A nanobody against a bacterial J domain-containing protein

The starting design was a 122-residue nanobody that sat against the helices and a connecting loop of a bacterial J domain-containing protein, using all three CDRs and part of its framework. All structures and binding outcomes described here were predicted by computation, and none came from an assay.

Target sequence: MSQRDYYEVLEVSKNANEAELKKAYRQKALKFHPDKNPGDQKAEEKFKEASEAYDVLKDSEKRQIYDQFGHDGLKGRGFNGFSGFR

Starting nanobody sequence: QVQLQESGGGLVQPGGSLRLSCSASGSIDSFDAVGWYRQALGKQRELVANILVEGDTYYIDSVKGRFTISRDNAKNMVYLQMNSLKPEDTAVYFCNAIKLFAGPGGSYIKYWGQGTQVTVSS

In silico complex, binder last:
Amino acid sequence: MSQRDYYEVLEVSKNANEAELKKAYRQKALKFHPDKNPGDQKAEEKFKEASEAYDVLKDSEKRQIYDQFGHDGLKGRGFNGFSGFR
Amino acid sequence: QVQLQESGGGLVQPGGSLRLSCSASGSIDSFDAVGWYRQALGKQRELVANILVEGDTYYIDSVKGRFTISRDNAKNMVYLQMNSLKPEDTAVYFCNAIKLFAGPGGSYIKYWGQGTQVTVSS
Repeated sequence: MSQRDYYEVLEVSKNANEAELKKAYRQKALKFHPDKNPGDQKAEEKFKEASEAYDVLKDSEKRQIYDQFGHDGLKGRGFNGFSGFR
Repeated sequence: QVQLQESGGGLVQPGGSLRLSCSASGSIDSFDAVGWYRQALGKQRELVANILVEGDTYYIDSVKGRFTISRDNAKNMVYLQMNSLKPEDTAVYFCNAIKLFAGPGGSYIKYWGQGTQVTVSS
């Protein structure tokens, strides 16, 4: 099953700058935070999804790879949503 | 290590007002959100209000229009102005700060004060 586009996840433009990315991430993560959504498994998934999207898009190297090759490009370079390889 | 210290609690009559203050040992603009939770006797701790570092605020429905959260970054203070207080607002109020960590699993840290008692009774 394919992952959602990270720009769609954060609801930002593909041209979003660092400040816009961080603000969007913060708003999404806190909206789906467990304290506002206790026991809600869908909210937990959206919280994690927002965190992953921001982790990629905040890093200029990962973002360039993502913009060019999508999710598959990140997997091929060891950036599979955690500490990557070069 | 972050330390949060509340003040301003007390006994007040229904309809009265209180202003809670929270001082932080570090810079509050380094947190993603700061805010207030409350815990009534025999109940679970619940979010009351928070304010994001960008200034966006959130309130639970039962306090909207009566409570106002604010922050003063220069003084490292968070405030909760509580107006039109009701017996139902009686609780220990806790200052809280949240720091988010990006990553595949998603994570966060919550920091807590020790609490200040608010009692609304005739």

Residues are numbered sequentially along each chain, without an antibody numbering scheme. The binder's Asp32 in CDR1 and Glu54 in CDR2 both formed salt bridges with target Arg26, while its Ala33, Leu52, Ile98 and Leu100 gathered around target Leu30. Further along CDR3, the backbone of Phe101 and Gly103 hydrogen-bonded to target Ser51. The target loop from His33 to Lys36 was met by binder Tyr37, Leu47, Tyr58, Tyr108 and Lys110. Each mutant was compared with the parent sequence, meaning the best design at that point.

The first mutant changed Lys110 to Asn in CDR3, a substitution predicted to be harmless, though no improvement. The lysine had formed a salt bridge with target Asp35, and the asparagine made a hydrogen bond to the same residue. A neutral donor could apparently stand in for a positive charge beside this carboxylate. The parent sequence kept its lysine.

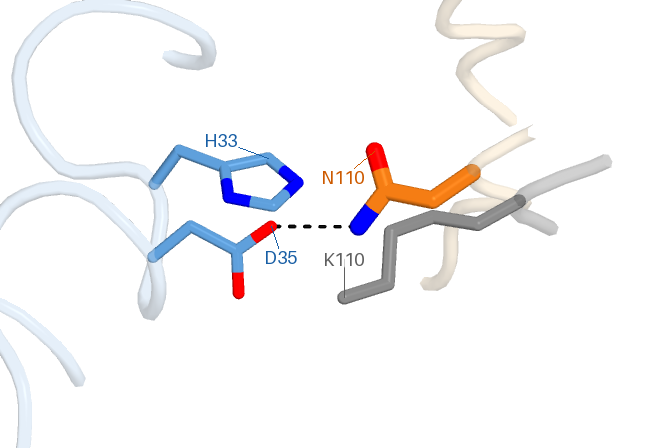
Lys110 to Asn beside target His33 and Asp35, with the old side chain in gray, the new one in orange and target residues in blue. In every panel, a dashed line is a polar contact in that particular model; a bond that most other predictions lack is treated as absent in the text.

Changing Gly106 to Trp in CDR3 made predicted binding far weaker. The glycine had only grazed target Phe47 and Ser51, and with tryptophan the nanobody could not be placed reliably on the target. There may have been no room for an indole ring, or the loop may have needed the flexibility of glycine, but neither idea could be checked against a dependable structure. The substitution was dropped.

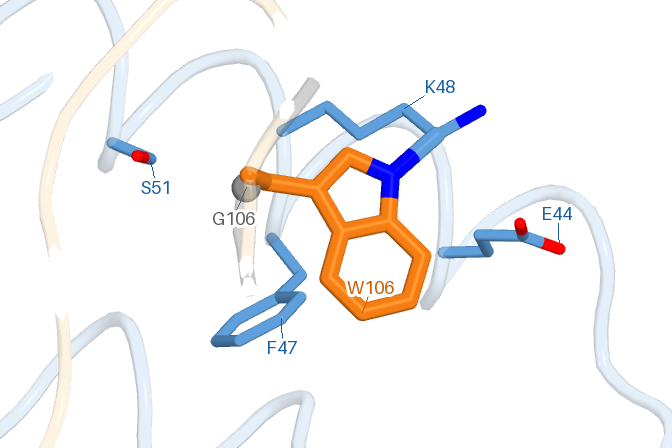
Gly106 to Trp, with target Glu44, Phe47, Lys48 and Ser51.

With Ile98 changed to Leu in CDR3, the mutant came out ahead in the prediction. Both isomers rested against target Leu30. Elsewhere, binder Ala33 lost its packing against that leucine, and binder Leu52 lost its packing against target Gln27. Moving the side-chain branch one carbon outward may have eased the fit, although the contacts alone did not explain the gain. Leu98 became part of the parent sequence.

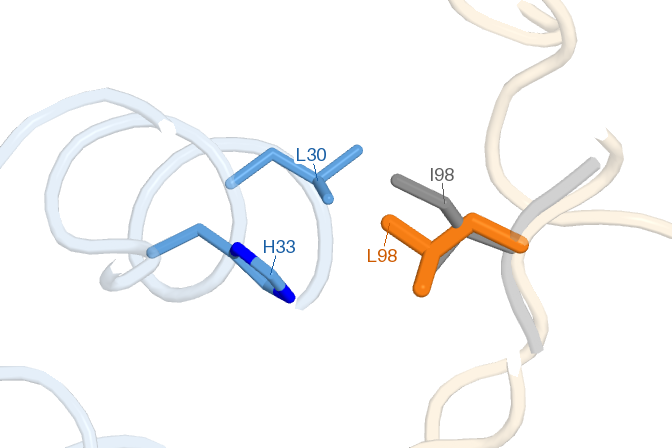
Ile98 to Leu, with target Leu30 and His33.

Shortening Glu54 to Asp in CDR2 was predicted to be very harmful. The glutamate had lain against target Lys23 and Arg26 and formed a salt bridge with the arginine, whereas the aspartate scarcely reached either. Binder Leu98 also lost its packing against target Leu30, and a new hydrogen bond from the backbone of binder Phe101 to target Tyr25 did not compensate. Since the charge was unchanged, the likely problem was reach: one methylene fewer left the carboxylate short of its partner. Glu54 was retained.

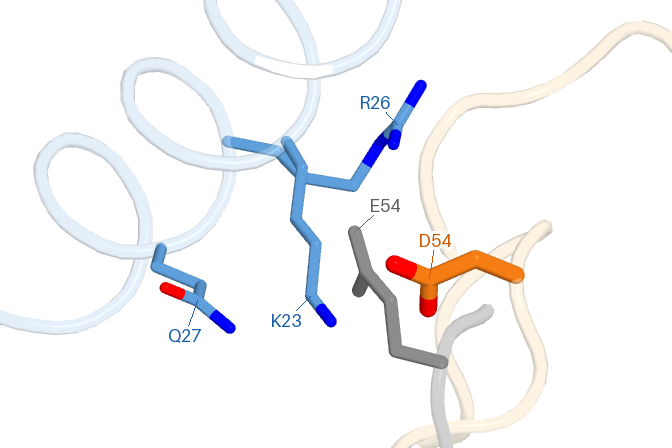
Glu54 to Asp, with target Lys23, Arg26 and Gln27.

The mutant carrying Gly105 to Pro in CDR3 underperformed in silico by a wide margin. Proline packed against target Lys48, which the glycine had only brushed, and the backbone of binder Phe101 gained a hydrogen bond to target Tyr25. However, binder Leu100 no longer packed against target Phe47. The proline ring restricts the backbone, and it may have reshaped the loop at a cost greater than the added contacts were worth. The parent sequence was unchanged.

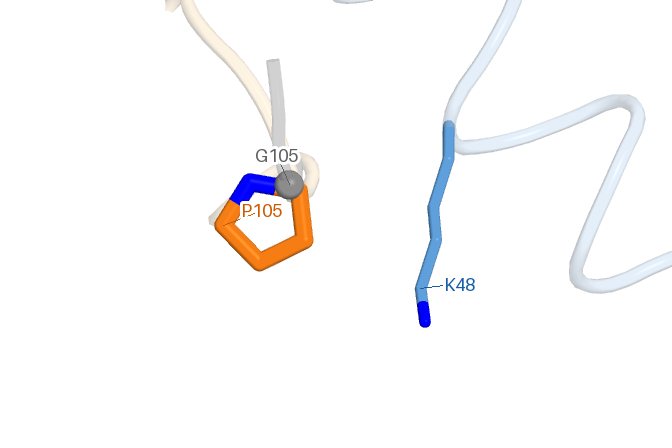
Gly105 to Pro, with target Lys48.

The modelled interface improved on changing Leu52 to Thr in CDR2. The leucine had packed against target Leu30, while the smaller threonine made only glancing contact with it. The hydrogen bond from binder Asp56 to target Gln27 disappeared too, as did the packing of binder Leu98 against target Leu30. These losses offered no direct explanation for the gain, though less bulk here may have let the surrounding surfaces settle together more comfortably. Thr52 was carried forward with Leu98.

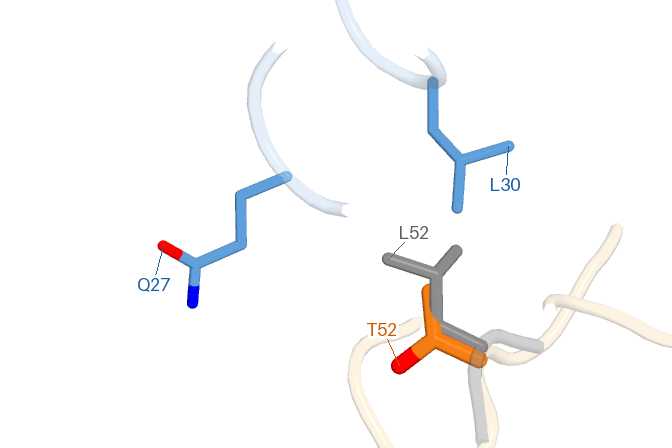
Leu52 to Thr, with target Gln27 and Leu30.

The binder substitution Gly105 to Pro was then made in the updated parent sequence, and the mutant came out behind in the prediction. This time proline lay against target Phe82 as well as Lys48, and binder Ala102 gained contact with target Lys58, but binder Gly103 lost a backbone hydrogen bond to target Ser51. In both backgrounds, proline added local packing while another CDR3 interaction gave way, which suggested that the loop accommodated it poorly. Gly105 stayed.

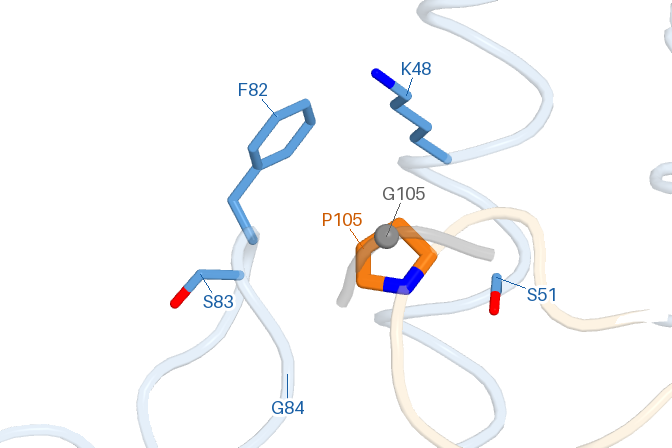
Gly105 to Pro, with target Lys48, Ser51, Phe82, Ser83 and Gly84.

Changing Asp32 to Trp in CDR1 was predicted to be highly harmful. The aspartate had nestled against target Arg26 and formed a salt bridge with it, and the mutant yielded no trustworthy arrangement of the complex. Tryptophan removed the negative charge and added considerable bulk at once, so this mutant could not show which mattered more. It was set aside.

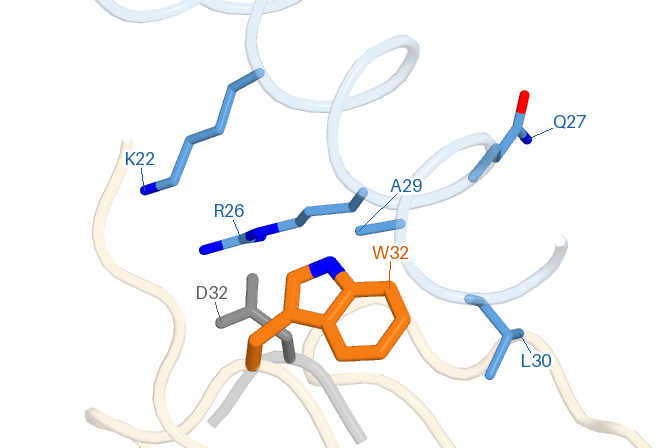
Asp32 to Trp, with target Lys22, Arg26, Gln27, Ala29 and Leu30.

Predicted binding was stronger after the substitution of Thr52 to Ser in CDR2. Serine, like threonine, only skimmed target Leu30, but binder Leu98 now packed against target His33. Removing a methyl group may have allowed a small adjustment that favored this contact. From leucine through threonine to serine, each reduction in size had helped in the prediction, suggesting that position 52 served best by leaving room. Ser52 entered the parent sequence.

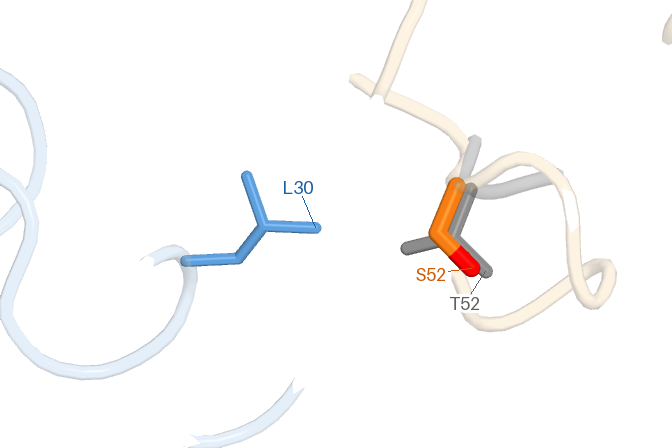
Thr52 to Ser, with target Leu30.

On changing Lys110 to Glu in CDR3, the modelled interface deteriorated sharply. The salt bridge to target Asp35 was replaced by two negative charges lying close together. Loss of the attraction, compounded by repulsion between the carboxylates, was the probable cause. The backbone hydrogen bond from binder Phe101 to target Tyr25 appeared again without rescuing the mutant, and Lys110 was kept.

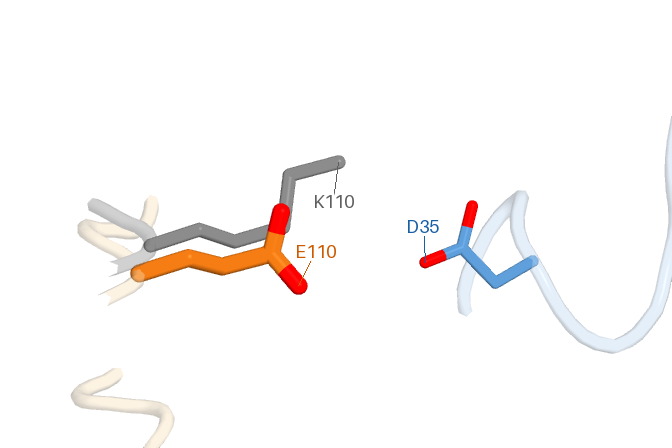
Lys110 to Glu, with target Asp35.

The substitution of Asp32 to Asn in CDR1 left the mutant far behind in the prediction. Asparagine still lay against target Arg26 but could not form the salt bridge. Binder Leu100 also lost its packing against that arginine, and binder Leu47 against target Lys36, while binder Pro104 gained contact with target Gly81. Because asparagine is nearly the same size as aspartate, this result pointed to charge more clearly than the tryptophan mutant had. The parent sequence kept Asp32.

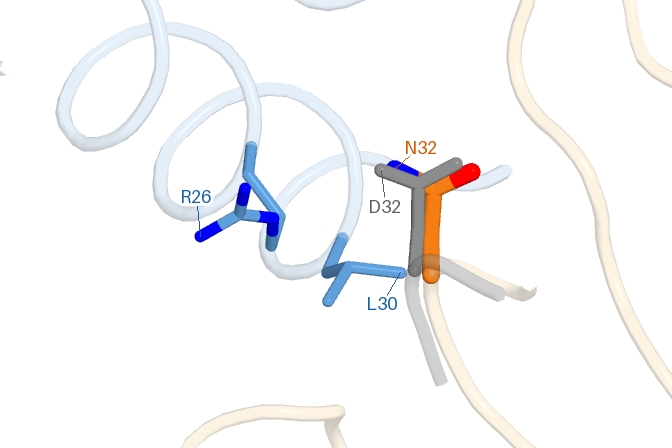
Asp32 to Asn, with target Arg26 and Leu30.

A mutant with Lys110 changed to His in CDR3 performed about as well as the parent sequence in silico. Histidine exchanged the salt bridge with target Asp35 for a hydrogen bond, much as asparagine had. This supported the inference that the target aspartate needed a polar partner within reach, but not necessarily a fully charged one. With no advantage gained, the substitution was not adopted.

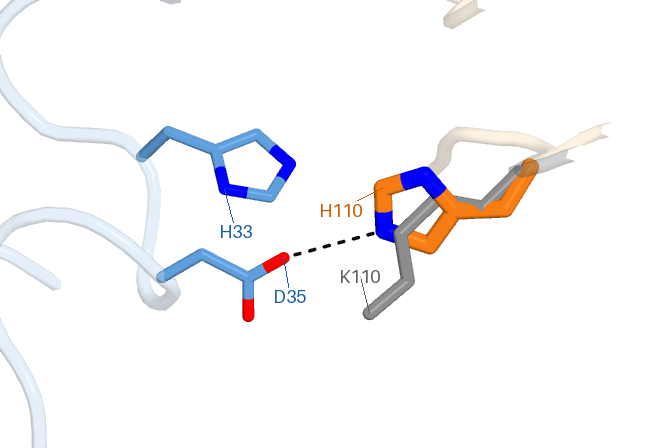
Lys110 to His, with target His33 and Asp35.

Changing Ala102 to Ser in CDR3 left predicted binding essentially the same. Serine preserved the alanine's packing against target Tyr54 and Asp55, added contact with target Tyr25 and hydrogen-bonded to target Lys58. Meanwhile, the neighboring binder residue Phe101 lost its backbone hydrogen bond to target Ser51. The gains and the loss may have cancelled, particularly as a hydroxyl group must give up bonds to water to enter an interface. Ala102 remained.

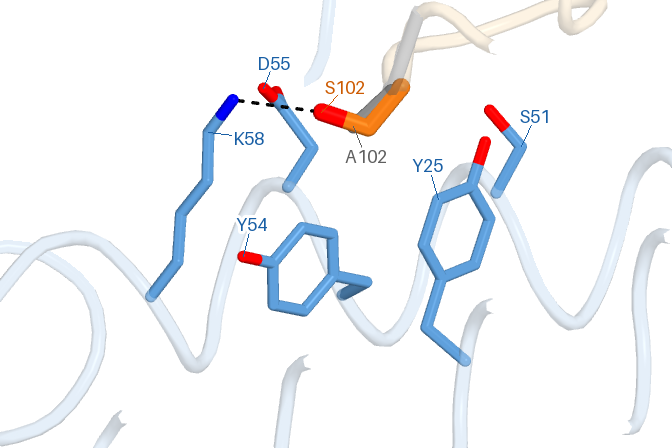
Ala102 to Ser, with target Tyr25, Ser51, Tyr54, Asp55 and Lys58.

The modelled interface deteriorated when Gly103 was changed to Pro in CDR3. The glycine backbone had hydrogen-bonded to target Ser51, including to its main chain, whereas proline made only marginal contact with target Ser51 and Asp55. Binder Phe101 traded its backbone hydrogen bond to target Ser51 for one to Tyr25, and binder Leu100 lost its packing against target Tyr25 and Phe47. Proline lacks an amide hydrogen and cannot adopt many of glycine's conformations, so it probably disrupted the close approach of the two backbones. It was not carried forward.

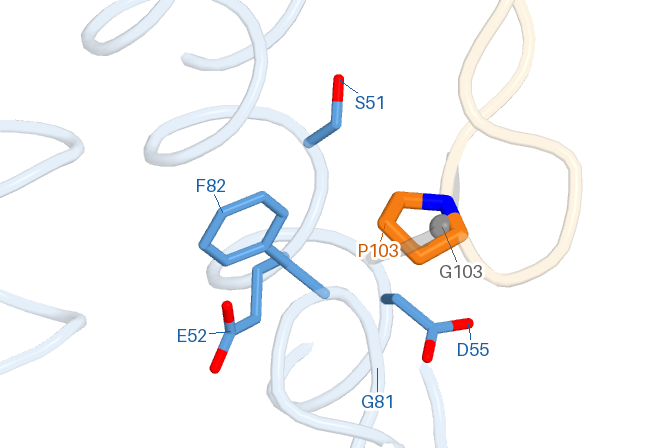
Gly103 to Pro, with target Ser51, Glu52, Asp55, Gly81 and Phe82.

The substitution of Thr57 to Ile in CDR2 was predicted to be harmless. Neither residue made any persistent contact with the target, which probably explained why replacing a polar side chain with a nonpolar one of similar branching mattered so little. The parent sequence retained the threonine.

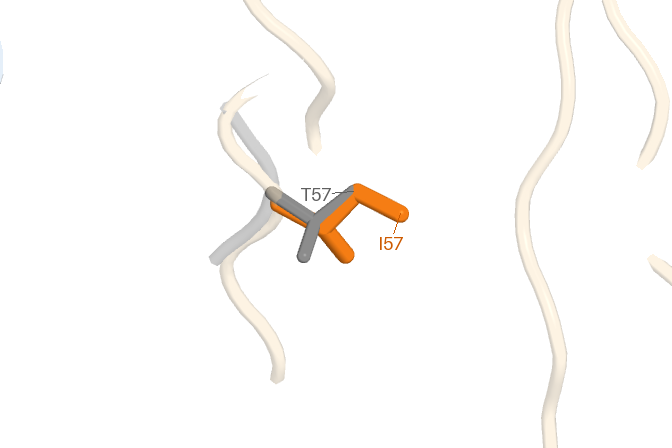
Thr57 to Ile, with no target residue near enough to be drawn.

When Lys110 was changed to Thr in CDR3, predicted binding became much weaker. The salt bridge to target Asp35 vanished, and threonine found no lasting contact in its place. A backbone hydrogen bond from binder Phe101 to target Tyr25 and packing of binder Ala102 against target Lys58 did not make up the difference. Threonine can donate a hydrogen bond, but it was presumably too short to reach the aspartate as asparagine and histidine had. Lys110 stayed in place.

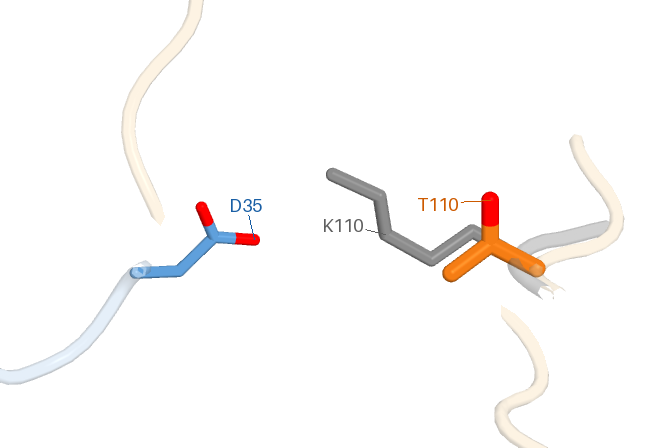
Lys110 to Thr, with target Asp35.

The best design overall carried two substitutions relative to the start, Leu52 to Ser and Ile98 to Leu. It far outperformed the starting design in silico, and its interface was modelled with confidence.

Final nanobody sequence: QVQLQESGGGLVQPGGSLRLSCSASGSIDSFDAVGWYRQALGKQRELVANISVEGDTYYIDSVKGRFTISRDNAKNMVYLQMNSLKPEDTAVYFCNALKLFAGPGGSYIKYWGQGTQVTVSS

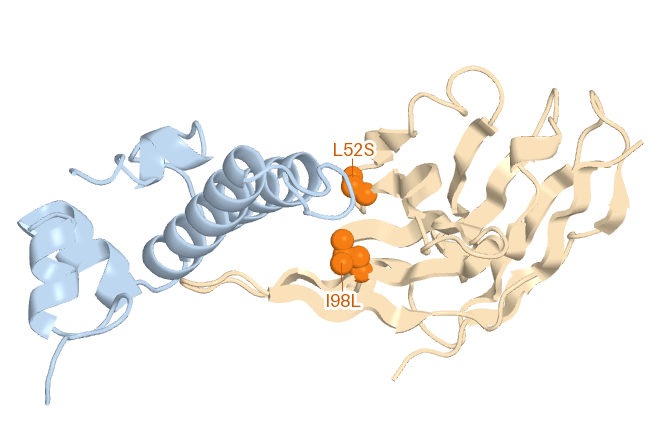
The whole final complex, with the target in pale blue, the binder in pale orange and the substituted side chains Ser52 and Leu98 as orange spheres.

Against this target, the predictions favored two acidic binder residues at target Arg26: aspartate at position 32 and the longer glutamate at position 54. They also favored a side chain at binder position 110 that could reach and bond to target Asp35, with lysine, asparagine and histidine serving about equally. Near target Leu30 and His33, the preferred binder residues were a small serine at 52 and leucine at 98. Glycine fared better than the replacements tried at binder positions 103, 105 and 106, in the CDR3 stretch that ran past target Ser51. Binder Leu100 supplied broad nonpolar packing, and binder Tyr37, Leu47, Tyr58 and Tyr108 met the target loop, although none of these five was tested by substitution.

The changes to avoid, according to the predictions, were removing the charge at binder position 32, shortening the acid at 54, placing an acidic or short side chain at 110, and putting proline at 103 or 105 or tryptophan at 106. Added contacts alone were a poor guide, since the favored designs kept their salt bridges and their backbone hydrogen bonds to target Ser51 while carrying less bulk beside target Leu30.